# Editing a minibinder against a YD repeat-containing protein

The target is a YD repeat-containing protein from Pseudomonadota, or possibly one domain of it.

Target sequence: MSPRFFLSYTGVRLPLQLVEELPEATLRNRNTWFRAEYDAQGALIRVEKIVYGEVEMTHRYTYDSELRLQEAIVTFADEEPQIMRFSEASA

Starting binder, 65 residues: QPFSKEEALIKLRILLSLNSDPNGELVISEEQMQEIIKYFAERNEEAYEILEEIFEENFGKEHFQ

Backbone model:
Amino acid sequence: MSPRFFLSYTGVRLPLQLVEELPEATLRNRNTWFRAEYDAQGALIRVEKIVYGEVEMTHRYTYDSELRLQEAIVTFADEEPQIMRFSEASA
Amino acid sequence: QPFSKEEALIKLRILLSLNSDPNGELVISEEQMQEIIKYFAERNEEAYEILEEIFEENFGKEHFQ
């Protein structure tokens, strides 16, 4: 599965809504971008914010059978992962 | 829907980190910052108060609404 790259995000909720998709060839002209991976259903399952070639933050998303966000694992750089679980009313 | 303290602090850190430049300085439009503040105002008072201080530092007290 090929990753996709984005310049930015929008909104305030998880999963992130990534915007301004970038061709991979243009990444060398930038110091900051998002690298995204999607599952076969098109749901965002992993995103990394990359700054000066290093991963500053990683999100991994798990969804329930109705495609609602169930869990986000957020890792800042080399810190311990933070786990957030969601009910039907929170996201 | 209120956030627990732990959830609020994680979400706050995520949103601030998403809007920081490579030097770690906050780079965010007033409009986007107000949207974040509004989001937390309904969900967690502690995160809301932190965000108010950050807003005043970046945009001045006269701009906070």

The target's site combines strand residues, including F34, K49, M57, V74, F76 and M84, with loop residues such as Y9, G11, V12 and E79. The binder meets it mainly through helix 1, the following loop and helix 2.

All structures and binding effects here are computed, not measured in a laboratory. Each variant is made from, and compared with, the working design, meaning the best so far.

## K11F and P22L

Bottom line on K11F with P22L: predicted binding is essentially unaffected. In helix 1, binder K11 touches target M84 and hydrogen-bonds to the backbone of target A91, whereas phenylalanine lies against target V12, R13 and L14. In the binder's loop, leucine keeps proline's contacts with target V51 and Y52. Neither edit is kept.

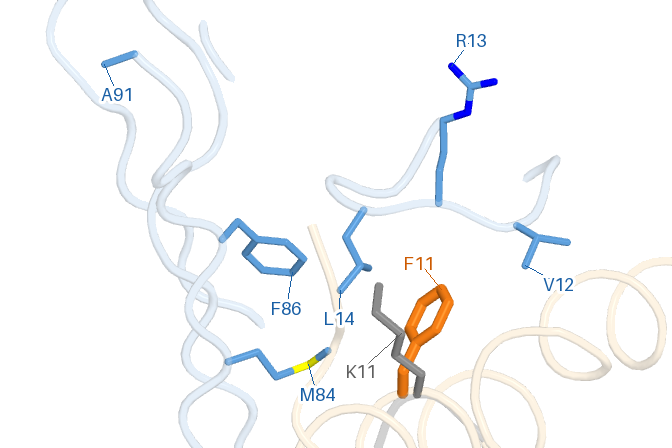
Binder K11F, with the old side chain gray, the new one orange, and target V12, R13, L14 and M84 blue. Here and below, any dashes link polar atoms that lie close in one sampled model; the text goes by what most predictions agree on, which may be fewer bonds.

## Q1A and I14Q

Think of Q1A with I14Q as neutral for predicted binding. The binder's first residue gives up target A89 and only grazes E88. In helix 1, glutamine loses isoleucine's contact with target V74, keeps M57, reaches L14 and hydrogen-bonds to H59. The new bond may offset lost hydrophobic contact. The working design stands.

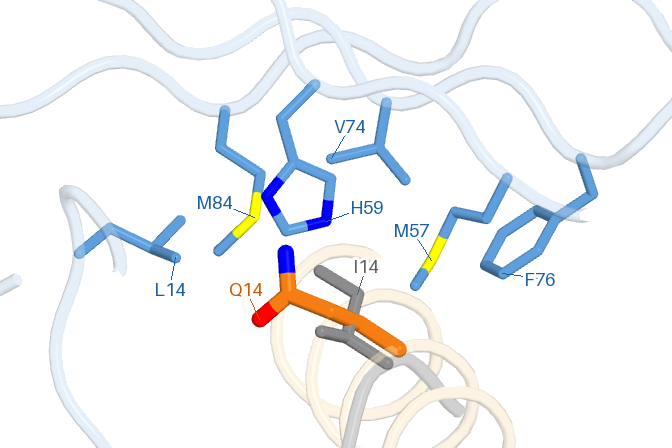
Binder I14Q with target L14, M57, H59 and V74.

## L18A

According to the prediction, the L18A variant binds the target far worse than the working design. Binder L18, in helix 1, nestles among target Y9, L16, F34 and M57. With alanine, the binder cannot be placed reliably, probably because a methyl group cannot fill this hydrophobic patch. Leucine stays.

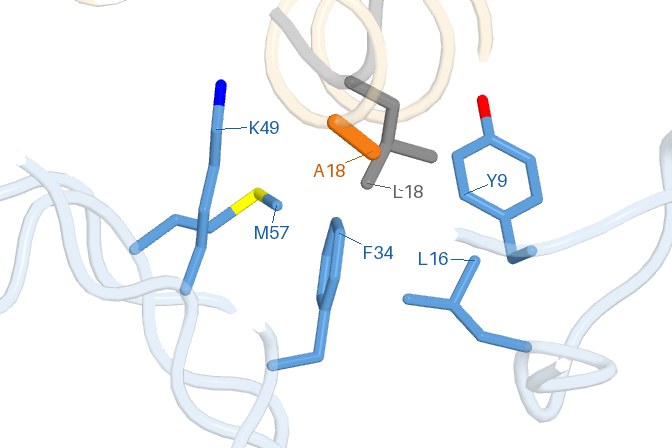
Binder L18A among target Y9, L16, F34 and M57.

## K11R and L18A

Bottom line on K11R with L18A: much poorer predicted binding. Arginine preserves the binder's positive charge near target M84, but again no dependable pose emerges. Since L18A alone does similar damage, the missing leucine is the likely cause, and arginine does not compensate. Both edits are dropped.

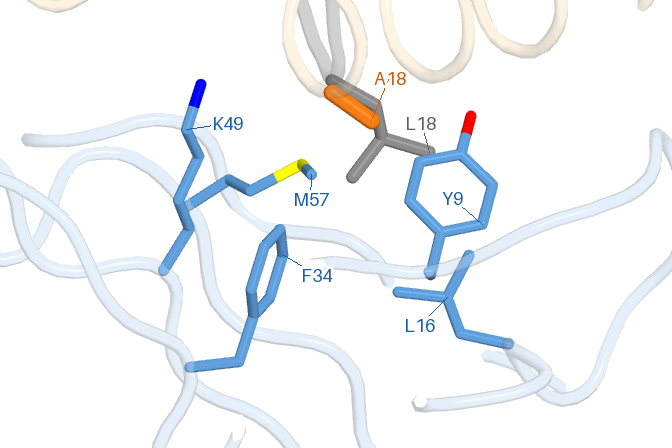
Binder L18A with target Y9, L16, F34, K49 and M57.

## R13W and R43Y

Think of R13W with R43Y as a large downgrade to predicted binding. Binder R13, in helix 1, rests on target F76 and forms a salt bridge with E79. Binder R43, in helix 2, sits near the target's own R13, a like charge. The variant's placement is uncertain. Tryptophan's bulk may fit poorly, but either edit could be responsible, and neither is kept.

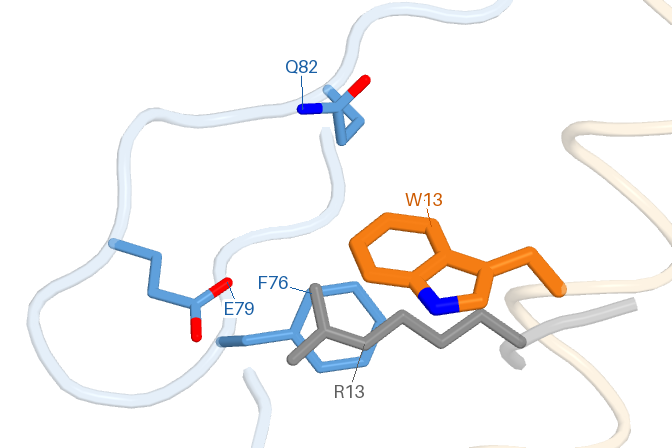
Binder R13W beside target F76, E79 and Q82.

## K11L and R13K

The K11L and R13K variant is predicted to bind about as well as the working design. Lysine at binder position 13 preserves both the contact with target F76 and the salt bridge to E79, as suits another long, positive side chain. Binder L11 loses the hydrogen bond to target A91 and only brushes V12, L14 and M84. The pair is set aside.

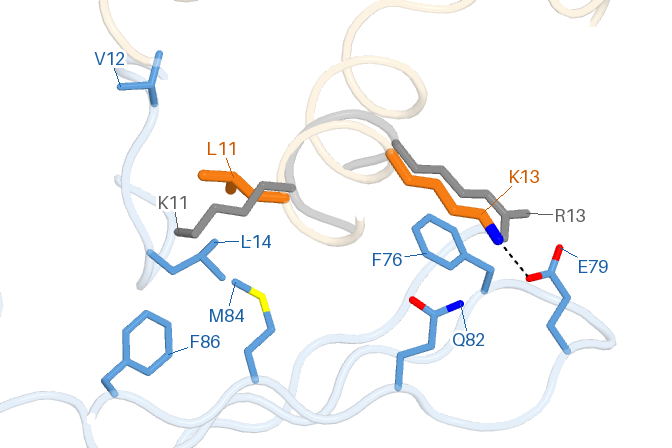
Binder R13K and K11L with target V12, L14, F76, E79 and M84.

## S20E and Q32I

Bottom line on S20E with Q32I: far poorer binding in the model. The backbone of binder loop residue S20 hydrogen-bonds to target K49, while binder Q32, in helix 2, bonds to the backbone of target G11. Isoleucine's side chain cannot make that bond, a plausible cost, but with paired edits and no trustworthy pose the cause remains open. Both are discarded.

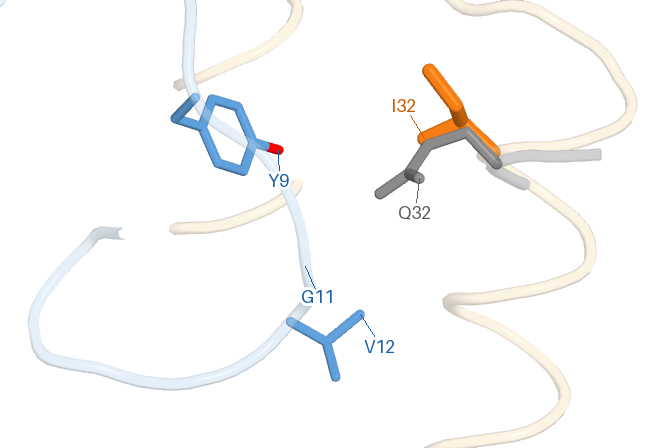
Binder Q32I near target Y9, G11 and V12.

## I36L and Y39P

Think of I36L with Y39P as a major downgrade to expected binding. In helix 2, binder I36 skims target V12, and binder Y39 lies against target V12 and R13 while bonding to the A91 backbone. The variant has no convincing placement. Proline removes the aromatic ring and may distort the helix, though its effect is not isolated. Neither edit carries forward.

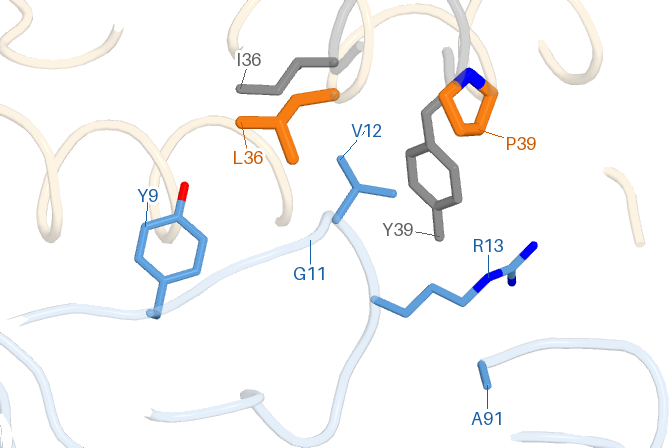
Binder Y39P and I36L, laid onto the earlier design's pose, with target V12, R13 and A91.

## I10F and R13Q

According to the prediction, the I10F and R13Q variant binds much like the working design. In helix 1, phenylalanine keeps isoleucine's contacts with target Q82 and M84 and adds V74. Glutamine stays on target F76 but loses the salt bridge to E79. Either that bridge is dispensable or the added packing makes up for it. The working design is unchanged.

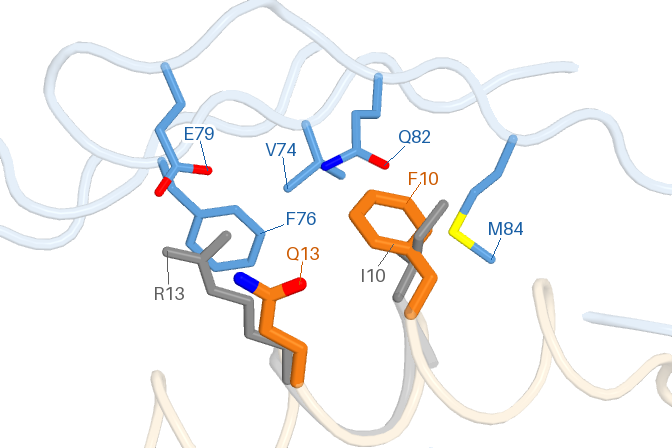
Binder I10F and R13Q with target V74, F76, E79, Q82 and M84.

## Q32H

Bottom line on Q32H: improved predicted binding. Histidine retains glutamine's hydrogen bond to the backbone of target G11 and adds packing against target Y9. A polar ring seems to suit this spot because it can do both jobs. Elsewhere, binder I14 gains contact with target M84, and binder I36 settles onto target V12. Q32H enters the working design.

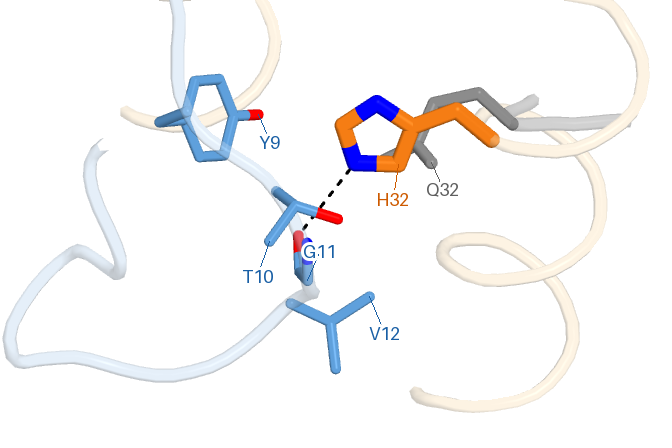
Binder Q32H beside target Y9, T10, G11 and V12.

## I10L and S17E

Think of I10L with S17E as an upgrade to predicted binding. In the current working design, binder I10 rests only on target M84, whereas leucine also reaches F76 and Q82. Further along helix 1, glutamate keeps serine's backbone bond to target K49 and also leans on F76. Fuller coverage of that ring may outweigh placing a negative charge near target E56. Both edits are kept, with their separate shares unknown.

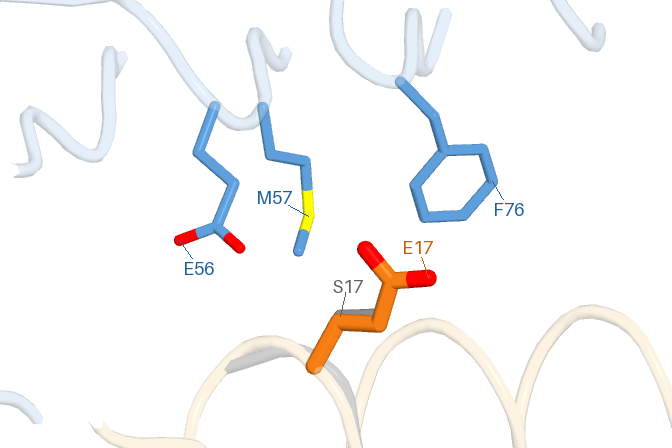
Binder S17E with target E56, M57 and F76.

## L10F and L18S

The L10F and L18S variant is predicted to bind far worse than the working design. Binder L10 covers target F76, Q82 and M84, and binder L18 fills the patch around target F34, but the variant yields no reliable pose. Phenylalanine is tolerated at position 10 in an earlier pair, so suspicion falls on the small, polar serine. Both leucines stay.

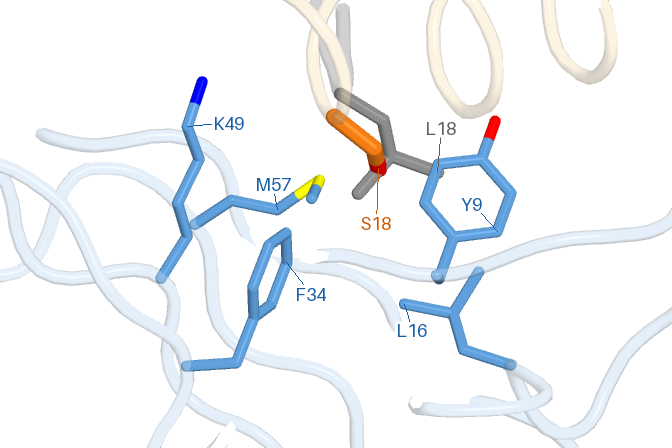
Binder L18S among target Y9, L16, F34 and M57.

## K11S and R43A

Bottom line on K11S with R43A: much poorer computed binding. Serine hardly reaches target M84, where lysine packs. Alanine removes the like-charge pairing with target R13 and makes no lasting contact. These modest changes do not explain so large a loss, especially as leucine at binder position 11 also makes little contact yet is tolerated. Both edits are dropped.

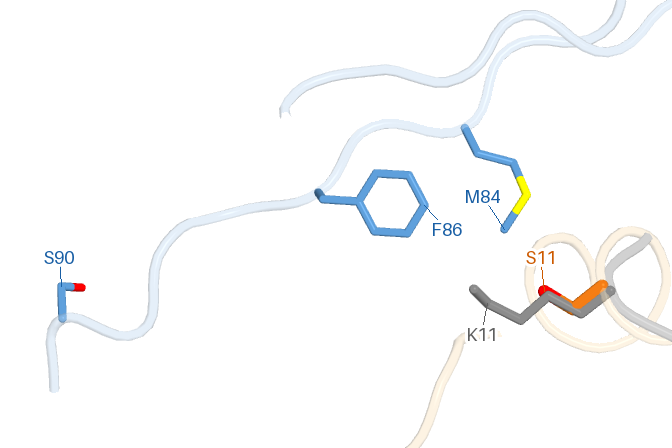
Binder K11S near target M84, F86 and S90.

## L10Y and N19L

Think of L10Y with N19L as a steep downgrade to modelled binding. Tyrosine keeps leucine's contacts with target F76, Q82 and M84. At the end of helix 1, binder L19 still touches target Y9 but loses asparagine's hydrogen bond to it. That loss, or a poorly accommodated tyrosine hydroxyl, may outweigh packing gained elsewhere. Neither edit is kept.

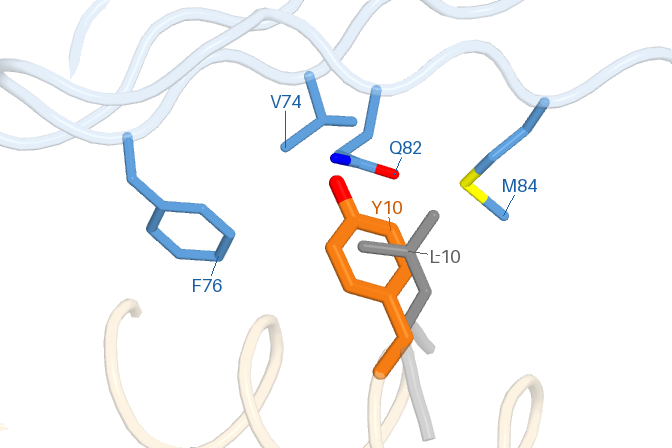
Binder L10Y with target V74, F76, Q82 and M84.

## F3M and S20R

According to the prediction, the F3M and S20R variant binds the target better than the working design. In the binder's opening loop, F3 has no stable target contact, and methionine only grazes target M84. Arginine keeps serine's backbone bond to target K49. Elsewhere, binder K11 gains a hydrogen bond to the backbone of target V12, while helix 2 loses some packing. The contacts offer no clear explanation for the gain. Both edits carry forward.

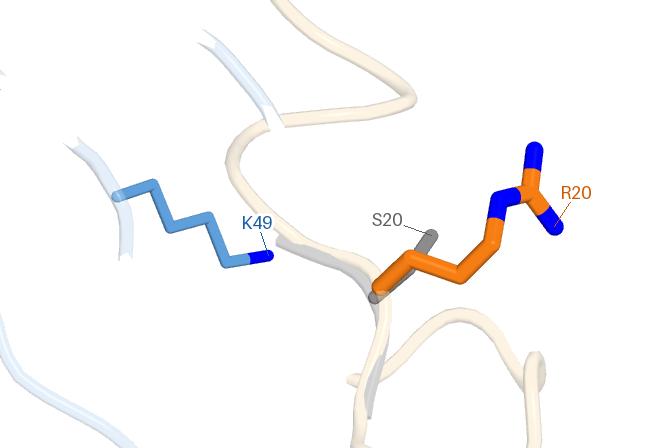
Binder S20R beside target K49.

## I14A

Bottom line on I14A: poorer predicted binding. Binder I14 now sits against target V74 and F76, whereas alanine makes only glancing contact with these and with M57 and H59. The short side chain probably leaves this largely hydrophobic strand surface underfilled. Isoleucine stays.

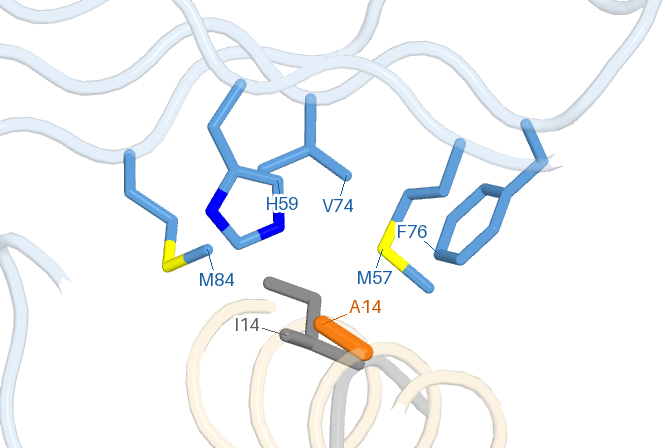
Binder I14A with target M57, H59, V74 and F76.

## The final design

The best design overall carries F3M, I10L, S17E, S20R and Q32H. It is predicted to bind far better than the start, and its interface is modelled with confidence.

Final sequence: QPMSKEEALLKLRILLELNRDPNGELVISEEHMQEIIKYFAERNEEAYEILEEIFEENFGKEHFQ

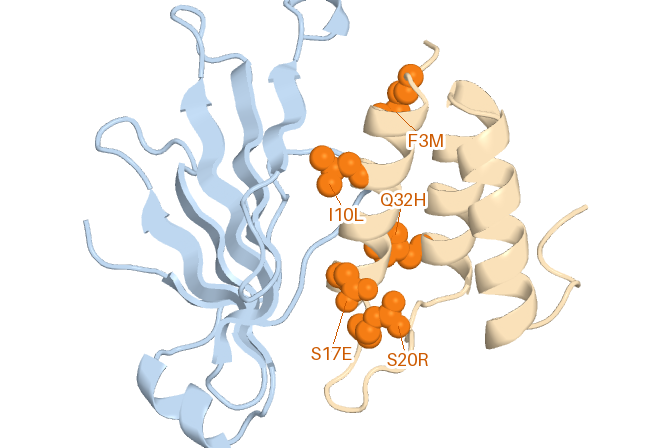
The final complex, with the target pale blue, the binder pale orange and side chains that differ from the start as orange spheres.

## What this target wants

The predictions favor a binder whose first helix covers the target's hydrophobic surface. The clearest requirement is leucine at binder position 18, against target Y9, L16, F34 and M57. Binder position 14 needs more than alanine: isoleucine serves, and glutamine appears tolerable. Binder L10 and E17 are favored together around target F76, where binder position 13 accepts arginine or, in paired edits, lysine or glutamine.

At the target's loop, the predictions favor side chains that both pack and hydrogen-bond, as binder H32 does with target Y9 and G11, and binder N19 with target Y9. Target K49 is held by the backbone of binder residues 17, 18 and 20, so that geometry seems worth preserving. Binder M3 and R20 are favored as a pair, for unclear reasons.

The predictions argue most directly against small side chains at binder positions 14 and 18. Proline in helix 2, tryptophan at 13, serine at 11, glutamate at 20, purely hydrophobic residues at 19 or 32, and replacement of R43 also warrant caution, though each is tested only alongside another edit.